# Mutations in an antibody Fv designed against a ParE-like toxin

The target was the ParE-like toxin of a type II ParDE toxin-antitoxin system from Pasteurellaceae.

Target sequence: MIKVLVSPKVIKLINDYAIQLSKFSGYSETGLNFKKQCFQKIESLILFPERCRQYTNYTDFRELIVGDFLILYRYEEKSKTVYVANMKNAKQKNYKN

Starting Fv, numbered sequentially along each chain: VH: QVQLVQSGAEVKKPGSSVKVSCKASGGSLFYSPVSWVRQAPGQGLEWMGWILPQTGRKNYAQKFQGRVIITADESSNTAYMELNSLKSEDTAVYYCAKTRNIKLEWIPLSPSLYFNIWGQGTMVTVSS VL: DIVLTQTPLSLPVSLGDQASISCRSSQSFLNSDENSLLHWYLQKPGQSPKLLIYKVSNRASGVPDRFSGSGSGTDFTLKISRVEAEDLGVYFCSQTLGFKTVTFGAGTKLELK

Here is the predicted structure of the unmutated complex.
């Protein structure tokens, strides 16, 4: 069975972005729905860990798209474990190394 | 060791609401699910729902969907269960319960739901 | 939803007896890691429930080795090799469906004859 492990960094980023989205919209529902969408999409990796597009030329990282954001994860087949390691704004495509 | 201390007994009228608190000491409740389980007098255990405070993810038993609100507050290290539109059938002892709190470098999305830490219980009596 | 059926509902014993309590699940999870999601609790009069066995067969901390759990698929058993006075109370089995829901059996009261 596929295990999904989430970095505390990603959890914090999801929470911070949710707050930012609600502040911008003026509605608390915006952030709450964003958090719900993030975790629903992360949960889907239990069944479909390799469905998403690979993130760069030479890494095992894949992109999980939620709105304007990318959740970056890798799948380790030997241990059947997904590692959700990072998150970023999709509009910032000039990725820092 | 983590201990869970619940708020005191409450007597409520039908149609009102109750909010039971569950404060953790000796460790954080933030990193693992907190469940609420009730037991009517002379009856068995009935799971109501859980929250994972770190992510805000929660799930409720179908029976309580729409009437129960489970929340957690990191700063006070406290979880809450609010039950609305009380009926006499809601007379029960309400427990908070959780799996051992482990500080983890990686947070499992699908934590195990067995309860090795229980609060002392809160009697809620609903009577007219 | 999963239904857990415990038998017997009442189990009268003498101290020193073996005791065996059955829990049958309405659904089989043989094809998933969720086969290990069956747990056992003891509730003594006036107390909160206490975890005895988690994931079918693992004893919780401080639980004596006279308690053992076994089973697979839909059929699970809790055994007490020699009942002591401190073992009297109500035993509940519990099963989880992934991380979504929790179900309890109706309980088995272990009591003196």
């Amino acid at each position: 069975m596929i295990k999904v492990l989430v970095s505390p960094k990603v959890i914090k980023l999801i929470n911070d972005y949710a707050i930012q989205l609600s502040k911008f919209s003026g509605y608390s529902e915006t952030g709450l729905n964003f958090k719900k969408q993030c975790f629903q999409k992360i949960e889907s990796l239990i069944l479909f860990p390799e469905r998403c597009r690979q993130y760069t030329n030479y890494t095992d990282f894949r992109e999980l798209i939620v709105g304007d954001f990318l959740i970056l994860y890798r799948y380790e087949e030997k241990s059947k474990t997904v590692y959700v390691a990072n998150m970023k704004n999709a509009k910032q495509k000039n990725y820092k190394n | 060791q983590v201990q869970l201390v619940q708020s005191g007994a409450e007597v409520k009228k039908p149609g009102s609401s109750v909010k039971v608190s569950c404060k953790a000491s000796g460790g954080s409740l933030f990193y693992s699910p907190v469940s609420w389980v009730r037991q009517a007098p002379g009856q068995g255990l009935e799971w109501m729902g859980w929250i994972l405070p770190q992510t805000g993810r929660k799930n409720y038993a179908q029976k309580f969907q729409g009437r129960v609100i489970i929340t957690a507050d990191e700063s006070s290290n406290t979880a809450y269960m609010e039950l609305n539109s009380l009926k006499s059938e809601d007379t029960a002892v309400y427990y908070c319960a959780k799996t051992r709190n482990i500080k983890l470098e990686w947070i499992p999305l699908s934590p195990s739901l067995y309860f090795n830490i229980w609060g002392q219980g809160t009697m809620v009596t609903v009577s007219s | 939803d999963i239904v857990l059926t415990q038998t017997p509902l009442s189990l009268p014993v003498s101290l020193g007896d073996q005791a065996s309590i059955s829990c049958r699940s309405s659904q089989s999870f043989l094809n998933s890691d969720e086969n290990s999601l069956l747990h056992w609790y003891l509730q003594k009069p006036g107390q909160s429930p206490k975890l005895l066995i988690y994931k079918v067969s693992n004893r919780a901390s401080g639980v004596p080795d006279r308690f053992s759990g076994s089973g697979s698929g839909t059929d699970f058993t809790l055994k007490i090799s020699r009942v002591e006075a401190e073992d009297l109370g109500v035993y509940f089995c519990s099963q989880t469906l992934g991380f979504k829901t929790v179900t309890f059996g109706a309980g088995t009261k272990l009591e003196l004859k």

All structures and binding outcomes described here were computed, not measured.

## CDR-H3 and the neighboring loops

Together, the VH T55H, VH L109I and VL D33Y substitutions reduced predicted affinity relative to the starting design, the initial running best. VH Thr55 had packed against target Ile11 and Phe39. VH Leu109 had hydrogen-bonded backbone to backbone with target Val4, while lying against that residue, Ile42 and Glu43. VL Asp33 had lacked a stable contact. The mutant could not be placed reliably on the target, leaving the cause unclear.

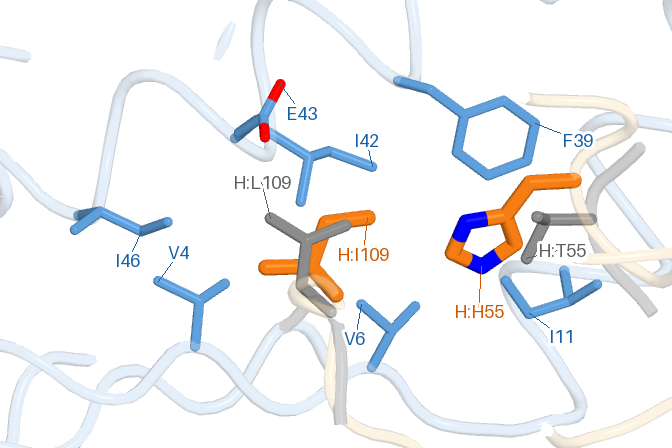
VH L109I and T55H near target Val4, Ile11, Phe39 and Ile42, with old side chains gray, new ones orange and target residues blue. Throughout, dashed lines are the polar contacts of just the one model drawn; some don't hold up in repeat predictions, and the text doesn't count them.

The VH I107L and VL K100Y variant was predicted to lose much affinity. VH Ile107 had paired its backbone with target Val6 and rested on Pro8 and Ile11, while VL Lys100 had formed a salt bridge with target Glu43. Leucine branches differently and tyrosine lacks the charge, so either might have mattered, but no dependable pose emerged.

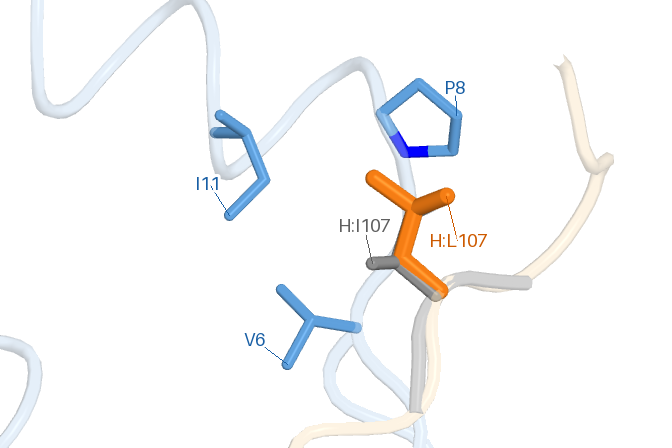
VH I107L beside target Val6, Pro8 and Ile11.

For VH R57Y, P108E and S110A, the model expected binding to fall sharply. VH Arg57 had combined packing on target Phe39 with a salt bridge to Glu43. VH Pro108 had covered target Leu5, and VH Ser110 had grazed target Ile46. The binding mode became uncertain, perhaps because the salt bridge was removed or a charge was placed against a hydrophobic residue.

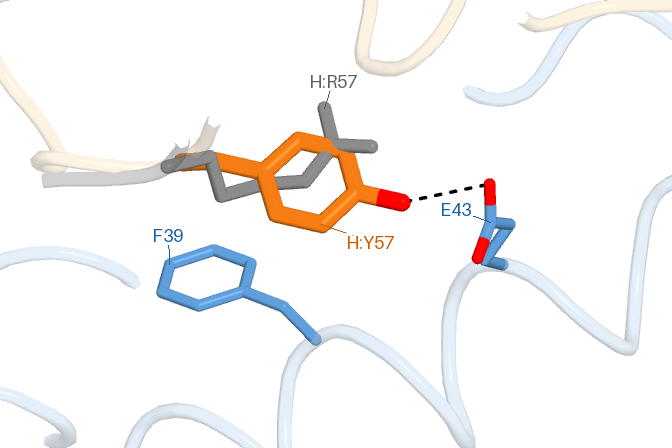
VH R57Y beside target Phe39 and Glu43.

Once VH Q54K and P108V were introduced, the predicted interaction weakened greatly. The original residues had contacted target Ile11 and Leu5, respectively. Lysine added a charge near a nonpolar surface and valine removed proline's backbone constraint, but without a trustworthy pose neither explanation could be checked.

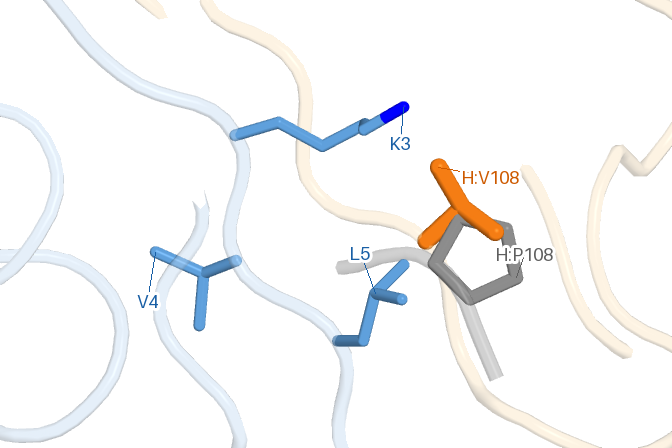
VH P108V beside target Lys3, Val4 and Leu5.

## The interface rim and hydrophobic center

The computed effect of VH S110N with VL N31D was favorable, and this mutant became the running best. VH Asn110 brushed target Glu43 as well as Ile46, whereas VL position 31 made no lasting contact before or after. Nearby, VL Asp33 gained a salt bridge with target Lys3, suggesting an indirect benefit from either mutation or both.

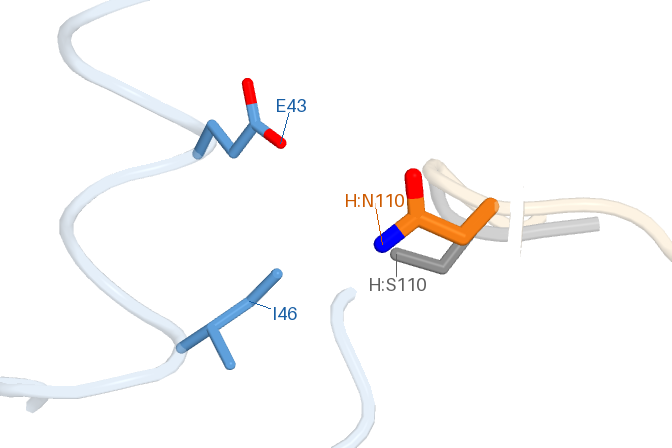
VH S110N beside target Glu43 and Ile46.

With VH F30Y, T55V and L109Q, predicted recognition of the target deteriorated severely, and no reliable complex was obtained. VH Phe30 had not engaged the target steadily, and valine replaced the hydroxyl of VH Thr55 with a methyl group. Glutamine at VH 109 brought a polar amide toward target Val4 and Ile42, plausibly a poor match for their hydrocarbon side chains.

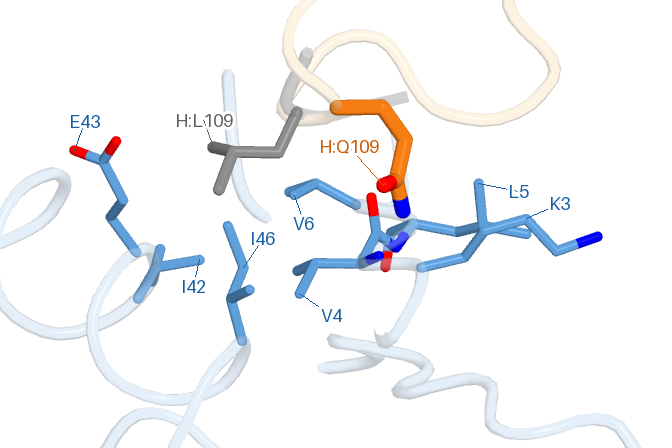
VH L109Q, laid onto the earlier design's pose, near target Val4, Val6, Ile42 and Glu43.

The VH F30M, R57N and L109W substitutions greatly reduced predicted affinity, again leaving the pose unresolved. Asparagine at VH 57 lacked the reach and charge with which arginine had met target Glu43. Tryptophan may also have been too bulky for the space VH Leu109 occupied between target Val4 and Ile42.

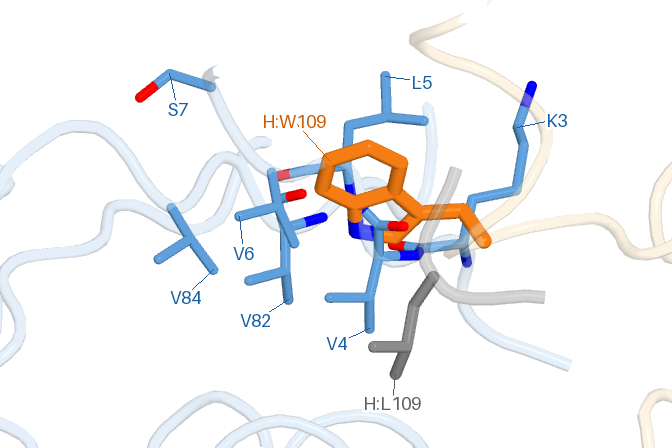
VH L109W, laid onto the earlier design's pose, near target Val4, Leu5 and Val6.

The VH F30Y and Q54A variant was predicted to gain affinity and became the running best. VH Tyr30, which added a hydroxyl to the previously unengaged ring, hydrogen-bonded to target Asn15. VH Ala54 gave up glutamine's packing on target Ile11, but its backbone also bonded to Asn15. Meanwhile, the unchanged VH Tyr31 settled against target Pro8 and Ile11. The pair apparently improved the fit along this helix, and its success suggested that F30Y had not by itself caused the earlier loss with T55V and L109Q.

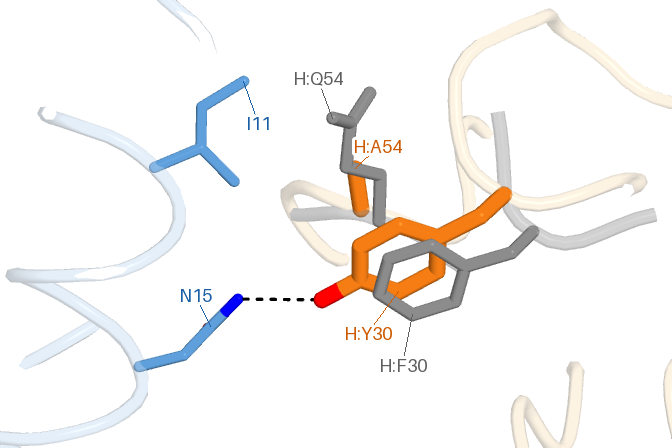
VH Q54A and F30Y beside target Ile11 and Asn15.

For VH T55S, R57T and L109F, the model expected a steep fall in binding. VH Ser55 kept target Phe39 but lost Ile11, and VH Thr57 lost both the Phe39 packing and the Glu43 salt bridge. VH Phe109 retained the backbone bond and spread onto target Val6, Ile11 and Phe39, leaving Glu43. VH Asn110 gained bonds to the backbone of target Ile2 and Val4, but the VH contacts from Ala54 to target Asn15, Trp106 to target Val84 and Pro108 to target Leu5 disappeared. The wider hydrophobic contact seemed insufficient to offset these losses.

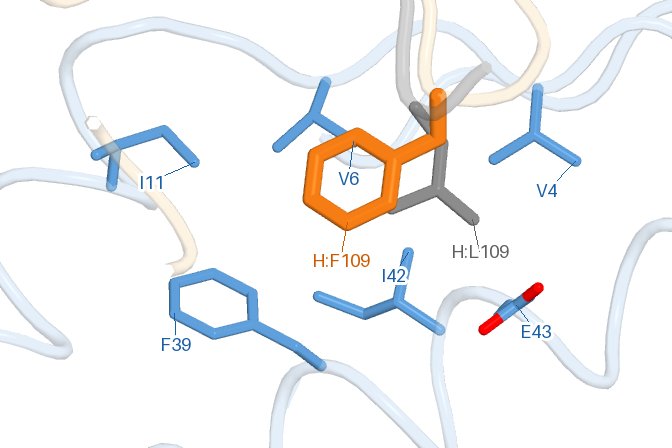
VH L109F among target Val4, Val6, Ile11, Phe39 and Ile42.

## The light chain and its junction with CDR-H3

Once VH L109I and VL T101P were introduced, the predicted interaction persisted essentially unaltered, and the running best was kept. VH Ile109 preserved leucine's contacts and added target Val6 and Phe39, while VL position 101 remained unengaged. VH Asn110 gained a hydrogen bond to target Glu43. However, the VL salt bridges to target Lys3 and Glu43 were lost, as was VH Trp106 packing on target Val84. Gains and losses may have cancelled, with a leucine-sized aliphatic residue apparently tolerated at VH 109.

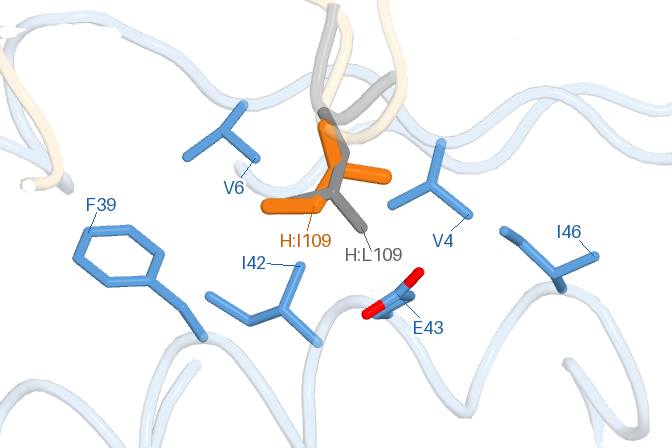
VH L109I among target Val4, Val6, Phe39, Ile42 and Glu43.

VL L37Y, T96G and F99G had a favorable computed effect and were carried forward as the running best. None of these positions contacted the target steadily before or after, and the salt bridges from VL Asp33 to target Lys3 and VL Lys100 to target Glu43 were lost. The contacts therefore did not explain the gain, although altered support for CDR-H3 was one possibility.

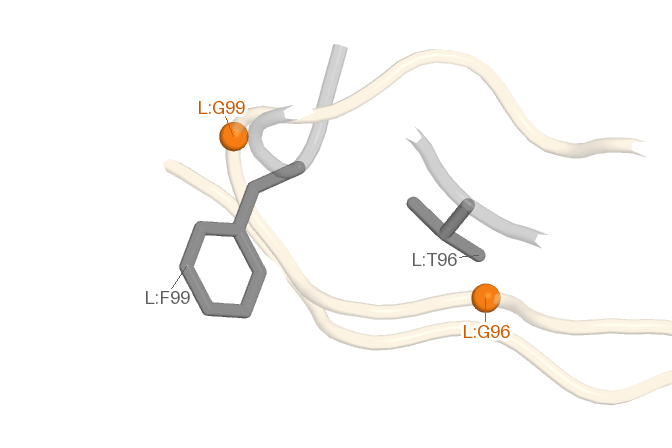
VL F99G and T96G, with no target residue close enough to be drawn.

## CDR-H3 along the target's N-terminal strand

With VH I107M and L109I, predicted recognition deteriorated sharply. VH Met107 kept the backbone bond to target Val6 and the packing on Ile11, but lost Pro8. VH Ile109 again reached target Val6 and Phe39, and VH Asn110 bonded to target Glu43. Because L109I had been tolerated in the VL T101P mutant, the methionine was the likelier cause.

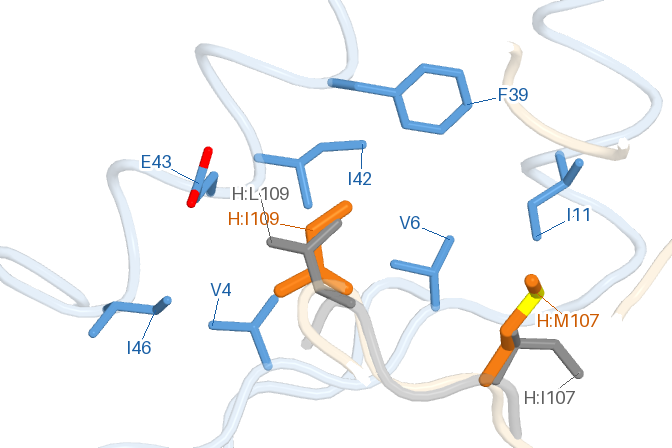
VH L109I and I107M near target Val4, Val6, Ile11, Phe39 and Ile42.

The VH T99D and I107M substitutions reduced predicted affinity. VH position 99 had no stable target contact in either form, and this time VH Met107 retained all of isoleucine's partners, including target Pro8. The contacts offered no explanation, though a flexible methionine may have fitted less snugly than the compact, beta-branched isoleucine.

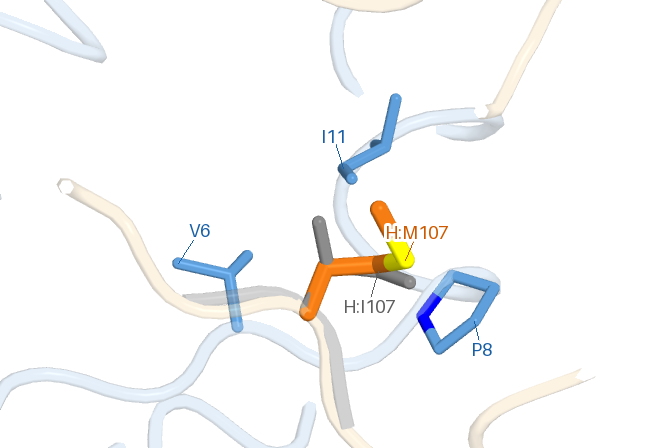
VH I107M beside target Val6, Pro8 and Ile11.

The VH T55L, E105M and P108V variant was predicted to lose affinity. VH Leu55 added target Val6 to threonine's contacts, VH Val108 added target Lys3, and VH Met105 grazed only target Pro8, where glutamate had also brushed Ser7. VH Leu109 and Asn110 gained contacts too. Against this, VH Tyr31 left target Pro8, VH Ala54 left target Asn15, and VH Arg57 no longer packed on target Phe39. The mutations may have favored the strand at the expense of the helices.

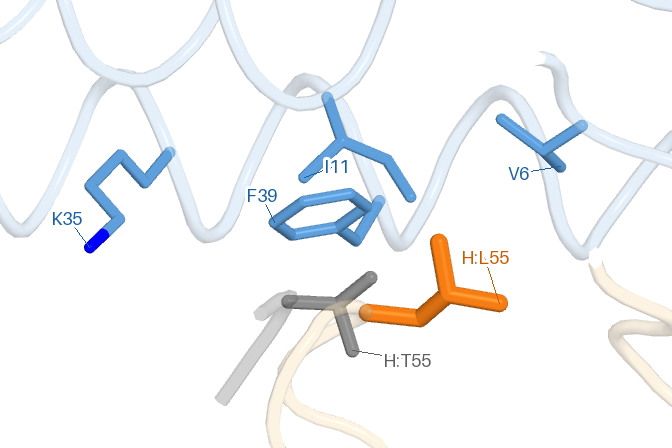
VH T55L near target Val6, Ile11, Lys35 and Phe39.

For VH N101P and I107M, the model expected binding to fall markedly. VH position 101 made no steady target contact in either form, but both VH Met107 and VH Tyr31 lost their packing on target Pro8. Uncovering that ring probably contributed, and the new proline may also have reshaped the loop.

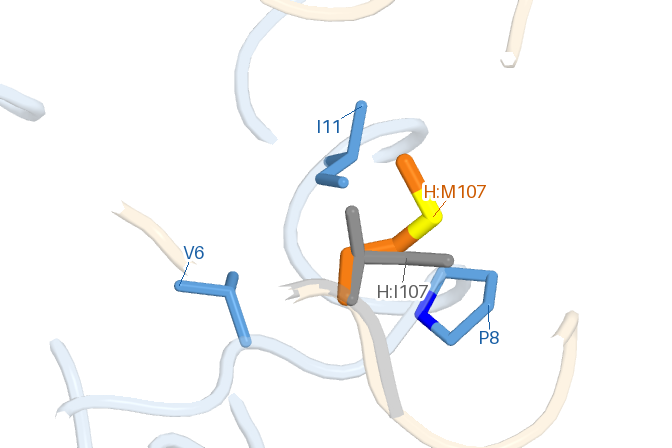
VH I107M near target Val6, Pro8 and Ile11.

Once VH I107M, VH L109I and VL T101P were introduced, the predicted interaction weakened greatly. VH Ile109 reproduced leucine's contacts, VL Pro101 stayed unengaged, and VH Asn110 bonded to target Glu43. VH Met107 again missed target Pro8. The other two mutations had been neutral together on an earlier background, which further implicated the methionine.

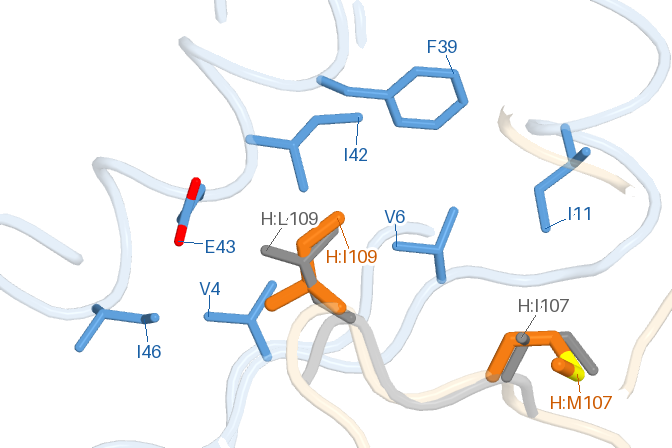
VH L109I and I107M near target Val4, Val6, Ile11, Ile42 and Glu43.

The computed effect of VH E105G, VH I107M and VL G98P was strongly unfavorable. VH Gly105 only skimmed target Val6, Ser7 and Pro8, while VL Pro98 made a new contact with target Met1. VH Met107 lost target Pro8, VH Thr55 lost target Ile11, and VH Arg57 lost its packing on target Phe39. The backbone bond of VH Ala54 moved from target Asn15 to Lys35, suggesting that CDR-H2 had shifted across the helices.

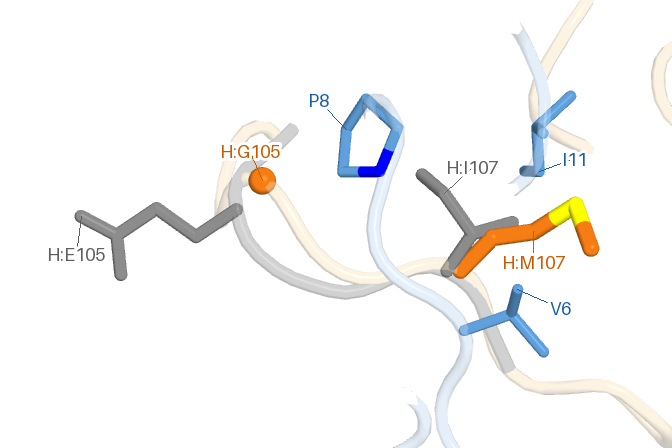
VH I107M and E105G near target Val6, Pro8 and Ile11.

## The complete interface

The best design carried VH F30Y, Q54A and S110N with VL N31D, L37Y, T96G and F99G. It had a confidently modelled interface and was predicted to bind far better than the starting Fv.

Final sequence: VH: QVQLVQSGAEVKKPGSSVKVSCKASGGSLYYSPVSWVRQAPGQGLEWMGWILPATGRKNYAQKFQGRVIITADESSNTAYMELNSLKSEDTAVYYCAKTRNIKLEWIPLNPSLYFNIWGQGTMVTVSS VL: DIVLTQTPLSLPVSLGDQASISCRSSQSFLDSDENSYLHWYLQKPGQSPKLLIYKVSNRASGVPDRFSGSGSGTDFTLKISRVEAEDLGVYFCSQGLGGKTVTFGAGTKLELK

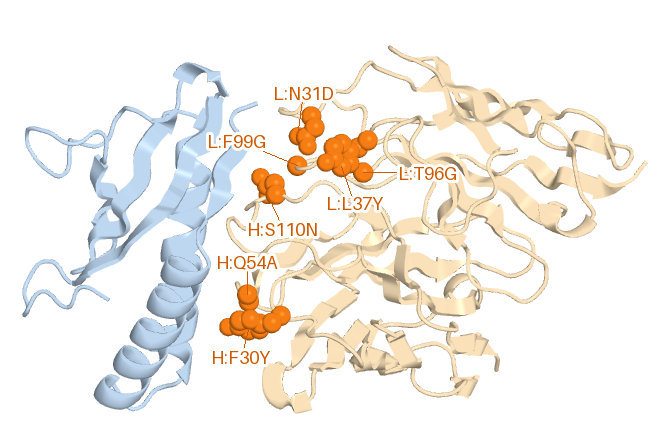
The final complex, with the target pale blue, the binder pale orange and side chains that differ from the start shown as orange spheres.

The predictions favored a CDR-H3 that paired with the target's N-terminal strand, through backbone bonds from VH Ile107 to target Val6 and VH Leu109 to target Val4. They favored isoleucine at VH 107, covering target Pro8 and Ile11, and a medium aliphatic side chain at VH 109, against target Val4 and Ile42. VH Pro108 covered target Leu5. VH Trp106, never varied, laid its large ring across target Leu5 to Ser7 and Tyr83 to Ala85.

On the helices, the predictions favored VH Tyr30 and a small VH Ala54 bonding to target Asn15, with VH Tyr31 and Thr55 packing on target Ile11. Target Phe39 and Glu43 suited the long, positively charged VH Arg57. The VL salt bridges appeared dispensable.

Although no mutation was tested alone, the predictions argued against methionine or leucine at VH 107, aromatic or polar residues at VH 109, and replacing VH Thr55, Arg57 or Pro108. New contacts elsewhere did not compensate in mutants that loosened the hold on target Pro8, Asn15 or Phe39.